Substitutions in a helical minibinder against RimM

The surface covered by the binder was a stretch of β-strands and neighbouring loops near the C-terminus of the target, ribosome maturation factor RimM from a Latescibacteria bacterium. It combined exposed hydrophobic side chains with several glutamates, and two helices of the 63-residue minibinder lay across it. All structures and binding outcomes described here were predicted by computation, and none was measured.

Target sequence: MEKRGSPGGTREGRNRGGVTSWFSIGRITRPLGIRGAVRVLPETDSPERFLGLERAFLGRDESELREAEIAWAKVRERDVVVKFVGVDSPEQAEELRELRIWVPREEALPLEEDSYYIPDLLGMEVVTEEGEFLGTLEDVWTLPANDVYVVRRGRRELLLPATAEVVREVDLEARRIVVRLLEGLEWS

Starting binder: SEEDKILDNFIEMLEYVYSRFGKKDPQKVRQAFSMAKAFIKFRFGGESNAMKAIEEKEKEYLQ

Predicted structure:
Amino acid sequence: MEKRGSPGGTREGRNRGGVTSWFSIGRITRPLGIRGAVRVLPETDSPERFLGLERAFLGRDESELREAEIAWAKVRERDVVVKFVGVDSPEQAEELRELRIWVPREEALPLEEDSYYIPDLLGMEVVTEEGEFLGTLEDVWTLPANDVYVVRRGRRELLLPATAEVVREVDLEARRIVVRLLEGLEWS
Amino acid sequence: SEEDKILDNFIEMLEYVYSRFGKKDPQKVRQAFSMAKAFIKFRFGGESNAMKAIEEKEKEYLQ
């Protein structure tokens, strides 16, 4: 490890626990138009990834995925429009409502330096620079301005800003996050 | 300035937390303010304009 720039999580899907085999990159919210396109709420920080995607997998979760071929995609300001091969009517598009669009881990986008997939972080041990165990990373709040790490120890929680000043090291192999514990933080 | 940008980020986060947890979980709101103040004190000191702004927002939300 070495210190990195902004150590917040890059959201390319959401999952609990250790390393996952599948990443959700969006959720289908509703049909668009009369020819079977759908509106997709991105679950990735890089919605442009849809523009070159030729295939993906559909399902409510990763246990019941089915492969789907993508005919085209268009990125808009707040969503993505996707046309799947073989989905050619509003009725067929309606059957896809609320399904997520998944890609396998090996097809996930390359991470920018000092970025991490949030599903990979969940469940990691959180320790201070001095080695004191604080708890386990239970959740990451992805907010417009700052991410917040939610660390659980028993029934108590601690909130940490996911900034370079606080998150000093992320060791995915050891499953450990090293943080600077600022004076004045409160446990719940 | 960098201080203003960081302050704005924390104010936005605190507004989100308050809108989500406000009356239902005031402890969560209190926790978020403690986190923001700890960070601002670390970066800019306890007498900074950013700290004063956070404390004013805290009084507004947690009276």

In the starting model, the binder's first helix ran along target W141 and the loop from L143 to A145. The second helix crossed the target strand containing L159 and reached the patch around E165 and the tail from L182 to S188. Each trial was made on the best design so far and compared with it.

Trial 1. In the presence of A38I, predicted binding to the target was greatly diminished. Binder A38, in the second helix, had rested against target L182 and L185. Isoleucine kept those contacts and also reached G184, but binder Q31 and S34 lost their hydrogen bonds to target E186, and S34 no longer packed against it. The branched side chain probably took up more room than was available and displaced the target's tail. The starting design was kept.

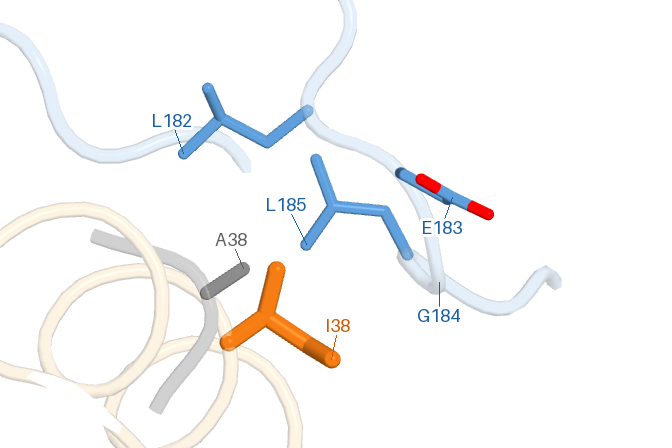
A38I beside target L182, E183, G184 and L185, with the old side chain in gray, the new one in orange and target residues in blue. In every panel, a dashed line is a polar contact in that particular model; the text follows the consensus of the predictions, so the two can differ.

Trial 2. As a result of E12Q/F39M, predicted affinity fell sharply. In the first helix, E12 had packed against target P144, which glutamine only grazed. In the second, F39 had sat among target P161, T163, E165, V166 and L182, whereas methionine reached only P161 and L182. Binder F10, A38 and F42 also lost contact with target P161, L182 and R180, respectively. A narrow, flexible chain seemed a poor replacement for a broad ring, although the effects of the two substitutions could not be separated. Neither was retained.

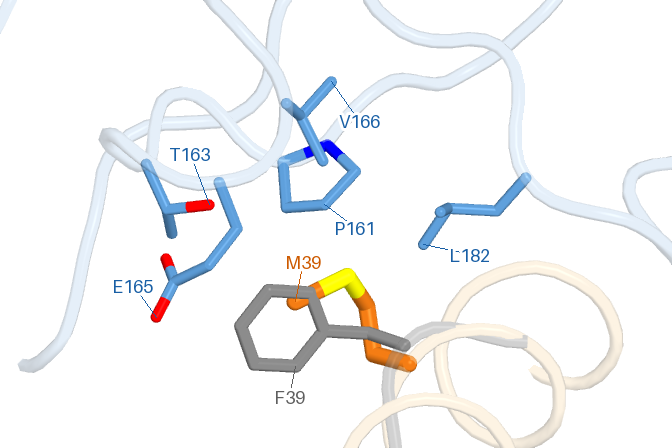
F39M with target P161, T163, E165, V166 and L182.

Trial 3. The R30N/M35F variant was predicted to associate with the target far less readily than the best design so far. Both positions lay in the second helix. R30 had only brushed target E186, while M35 had nestled among V148, L159, L160, P161 and L185. The variant could not be placed reliably on the target, so its contacts were unknown. A rigid ring may have failed to fit where methionine could bend, but R30N could also have contributed. The pair was dropped.

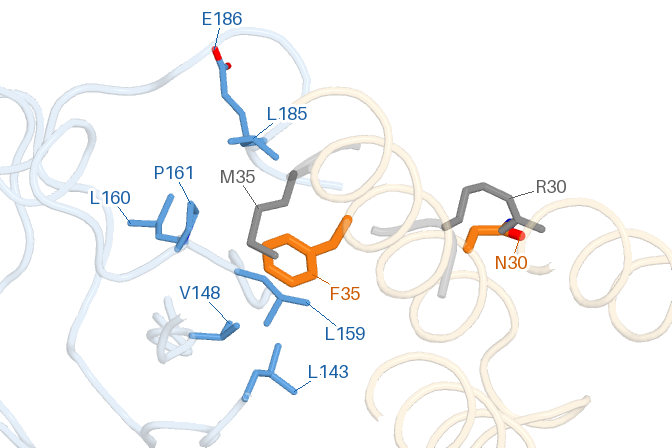
R30N/M35F with target L143, V148, L159, L160, P161, L185 and E186.

Trial 4. Binding after A38F/F39Y was predicted to be much weaker, and no dependable model of the complex emerged. The pair put a large ring where alanine had met target L182 and L185, and added a hydroxyl to the ring lying beside P161 and V166. Crowding at position 38 would have agreed with trial 1, and burying a hydroxyl can also be costly. The starting design remained the best so far.

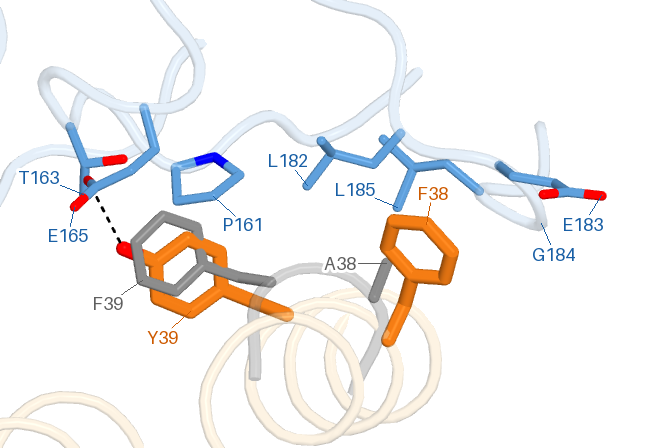
A38F/F39Y with target P161, T163, E165 and L182 to L185.

Trial 5. Against the best design so far, the D8S/N9E variant roughly tied on predicted affinity. Position 8, in the first helix, had no lasting contact with the target as either residue. Glutamate at position 9 kept the packing against target A145 and added a hydrogen bond to N146, while binder S34 exchanged its bond to E186 for one to the G184 backbone. Such exposed polar bonds compete with water, which may explain the lack of a net gain. The substitutions were not carried forward.

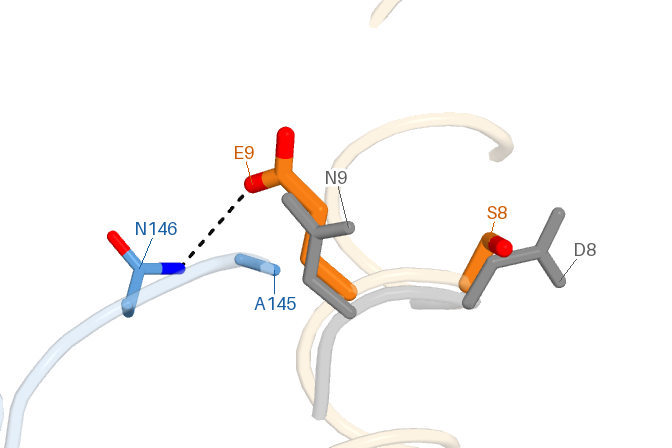
D8S/N9E with target A145 and N146.

Trial 6. With Q27E/S34N included, the binder was expected to outbind the best design so far. Q27, in the second helix, had lightly touched target W187 and S188, and glutamate made no persistent contact. Further along that helix, S34 had packed against and hydrogen-bonded to target E186. Asparagine bonded to the backbone of both G184 and E186 and packed against L185 and E186, although binder Q31 lost its own bond to the E186 backbone. The longer amide appeared well suited to holding an exposed loop by its main chain. That made S34N the likelier contributor, though it was never tested alone. Both substitutions were carried forward.

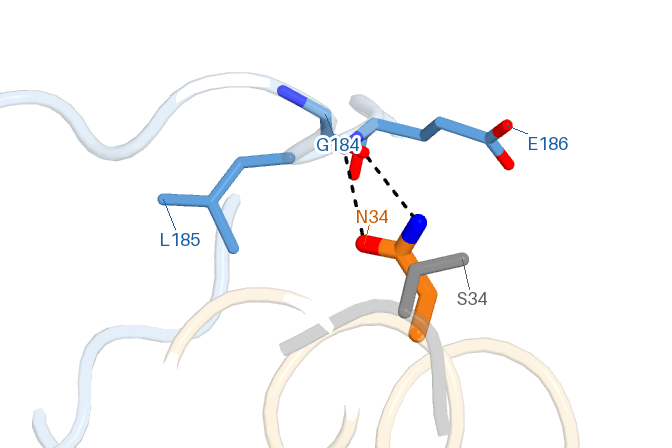
S34N with target G184, L185 and E186.

Trial 7. In the presence of A32V/F39M, modelled binding was greatly reduced. A32, in the second helix, had only skimmed target L159, and valine made similarly faint contact with L159 and W141. Methionine at position 39 retained just P161 from the patch that phenylalanine had covered. The first helix seemed to shift: binder F10 moved from target P161 to A145, M13 gained P144 and A145, and V17 lost W141. Binder N34 also lost its bond to the G184 backbone. Sharing F39M with trial 2 cast suspicion on that substitution without clearing A32V, and both were discarded.

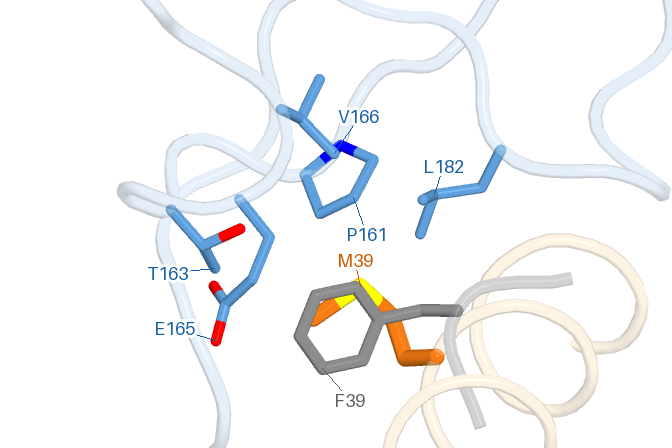
F39M beside target P161, T163, E165, V166 and L182.

Trial 8. As a result of K28Y/F42G, computed affinity dropped steeply, and the position of the binder on the target became uncertain. K28, in the second helix, had lain against target W141 and formed a salt bridge with E157, which an uncharged tyrosine could not make. F42, toward the other end of that helix, had covered target E165, R180 and L182. Glycine removed its side chain entirely and also tends to destabilize helices. Either loss could have accounted for the result, and neither substitution was kept.

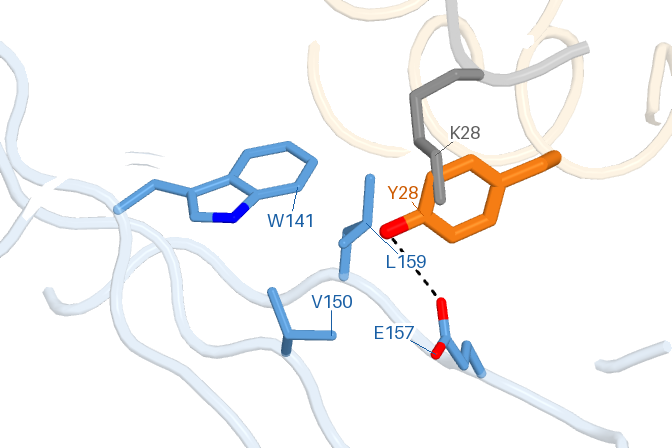
K28Y with target W141, V150, E157 and L159.

Trial 9. The F39R variant was predicted to bind far less readily than the best design so far, and gave no trustworthy bound arrangement. This single substitution showed that position 39 mattered in its own right. Arginine might in principle have paired with target E165, but it also brought a charge to P161, V166 and L182. Together with the methionine and tyrosine variants, the result suggested a preference for a broad, wholly nonpolar ring. F39 stayed.

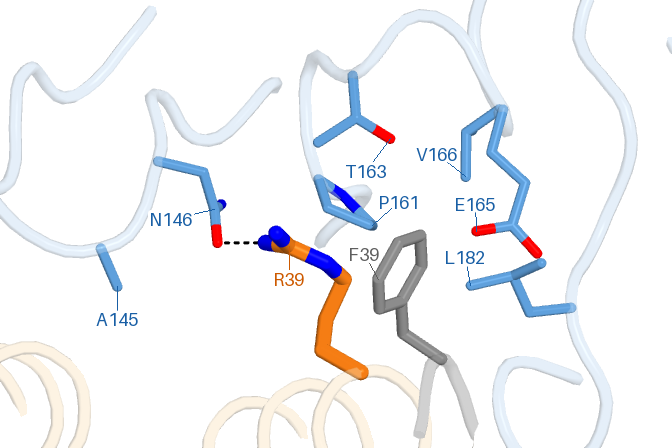
F39R with target A145, N146, P161, T163, E165, V166 and L182.

Trial 10. Binding after M13I was predicted to be stronger. In the first helix, methionine had packed against target L143, and isoleucine touched both L143 and V148. Nearby, binder E12 gained a hydrogen bond to the backbone of target A145, and Y16 gained contact with W141. The compact, branched side chain probably fitted this hydrophobic surface more closely and let its neighbours settle in. M13I joined Q27E/S34N in the best design so far.

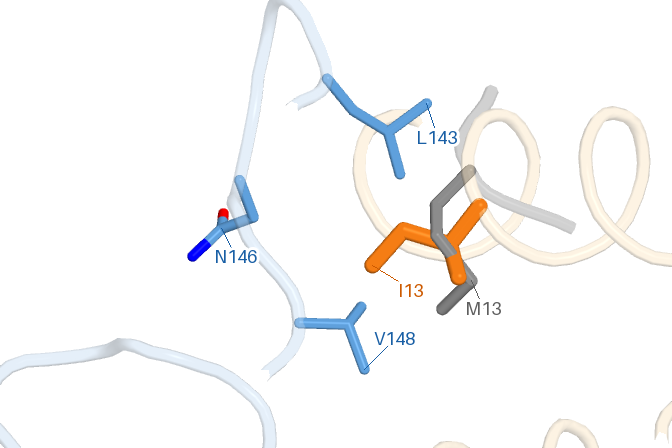
M13I with target L143, N146 and V148.

Trial 11. Against the best design so far, the N9E/F42W variant was about level on predicted affinity. Glutamate again touched target A145 and bonded to N146. Tryptophan covered E165, R180 and L182, as phenylalanine had. However, binder F39 lost contact with target P161, and R43 lost both its packing and its salt bridge with E165. Position 42 seemed able to accommodate a larger ring, perhaps at some cost to its neighbours. The pair was not adopted.

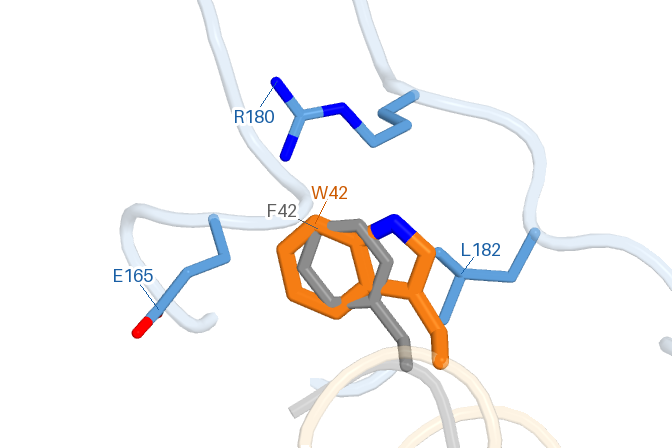
F42W with target E165, R180 and L182.

Trial 12. With V17A included, the binder was expected to outperform the best design so far. Position 17, in the first helix, packed against target W141 as either valine or alanine. With the smaller residue, binder I13 and A32 also came into contact with W141. Removing bulk plausibly allowed both helices to close around the tryptophan, and alanine's greater preference for helices may have helped. V17A was carried forward.

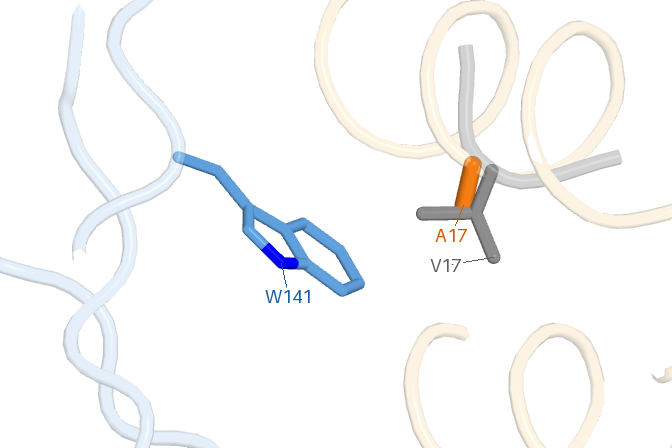
V17A with target W141.

Trial 13. In the presence of A32Q, predicted binding was severely diminished, and the binder had no convincing placement on the target. A32 now lay against target W141, leaving what was probably too little room for a long, polar side chain. A need for a small residue here was also compatible with the valine variant in trial 7. Alanine was retained.

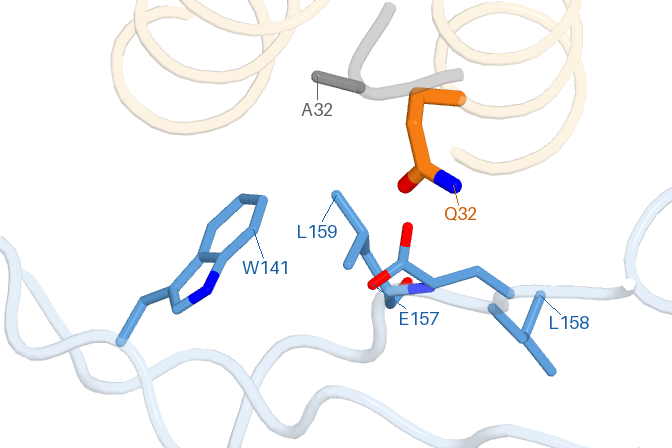
A32Q with target W141, E157, L158 and L159.

Trial 14. Following I11L, predicted affinity held about steady. Neither isoleucine nor leucine at this position in the first helix made sustained contact with the target. An exchange of similar hydrophobic residues away from the interface presumably altered little, and I11 was kept.

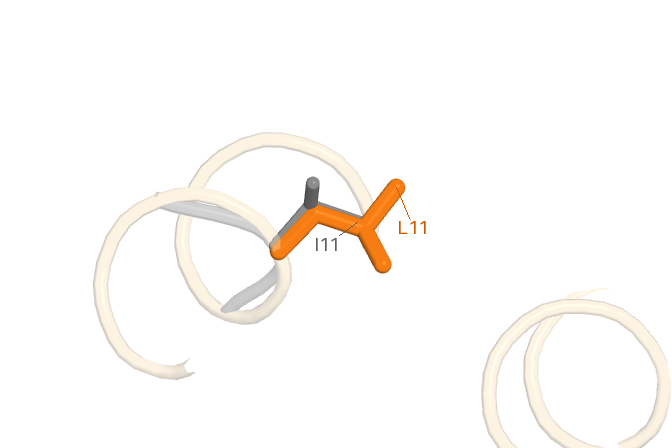
I11L, with no target residue close enough to be drawn.

Trial 15. The N9E variant was predicted to associate about as readily as the best design so far. By this stage, binder N9 already packed against target A145 and hydrogen-bonded to N146, and glutamate did the same. In line with trials 5 and 11, the added charge offered no evident advantage. N9 stayed.

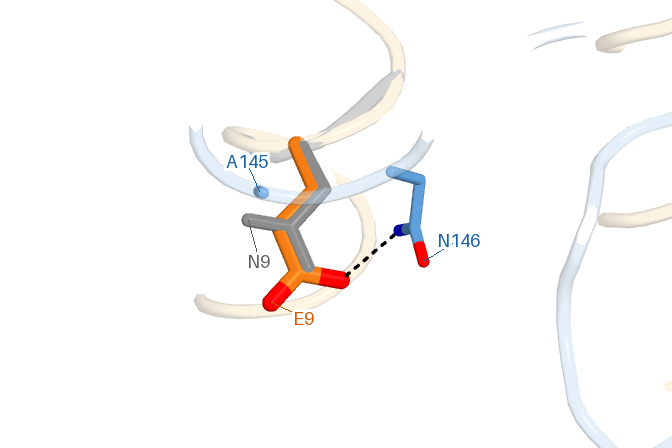
N9E with target A145 and N146.

Trial 16. Binding after F21M/A38F was predicted to be far weaker, with no reliable structure for the complex. F21, in the first helix, had packed against target W141, and methionine removed that aromatic pairing. A38 had rested on target L185. Every variant that enlarged position 38 had fared poorly, so crowding was a likely cause, although the share due to F21M was unknown. Both substitutions were discarded.

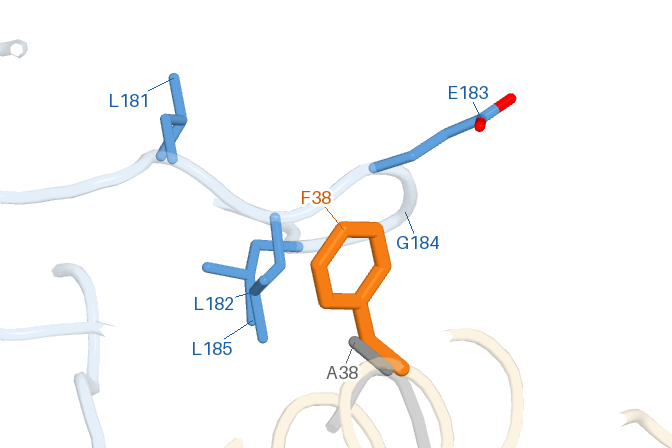
A38F with target L181 to L185, with the variant laid onto the earlier design's pose.

The best design overall came from trial 12 and carried M13I/V17A/Q27E/S34N. It was predicted to bind far better than the starting design, and its interface was modelled with confidence.

Final binder: SEEDKILDNFIEILEYAYSRFGKKDPEKVRQAFNMAKAFIKFRFGGESNAMKAIEEKEKEYLQ

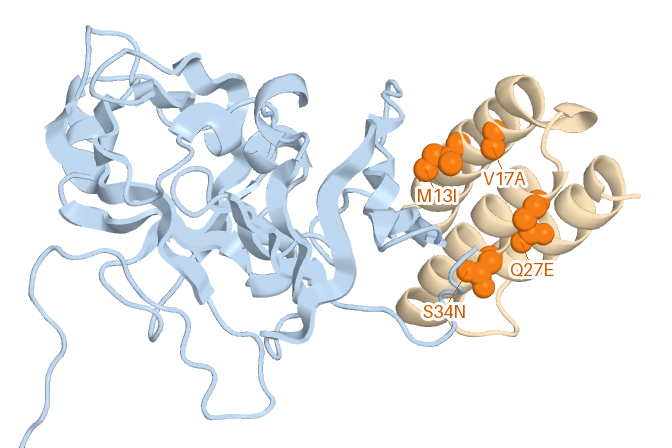
The whole final complex, with the target in pale blue, the binder in pale orange and the side chains that differ from the start as orange spheres.

The predictions favored a close hydrophobic fit around target W141 and V148. This came from a branched isoleucine at binder position 13 and small alanines at 17 and 32, with the rings of Y16 and F21 alongside. In the second helix, they favored keeping the flexible M35 against target L159 to P161, a small A38 against L185, and the nonpolar ring of F39 among P161, V166 and L182. An aromatic residue suited position 42, over target R180 and L182. The evidence for F21, M35 and F42 came only from paired substitutions.

Around this core, the preferred design held the backbone of target G184 and E186 with binder N34, and that of A145 with E12. It also paired binder K28 and R43 with target E157 and E165. The conservative exchanges tried at binder positions 8, 9 and 11 made little predicted difference. The predictions argued most clearly against adding bulk at position 38, placing a long polar side chain at 32, or replacing the phenylalanine at 39, particularly with a charged residue.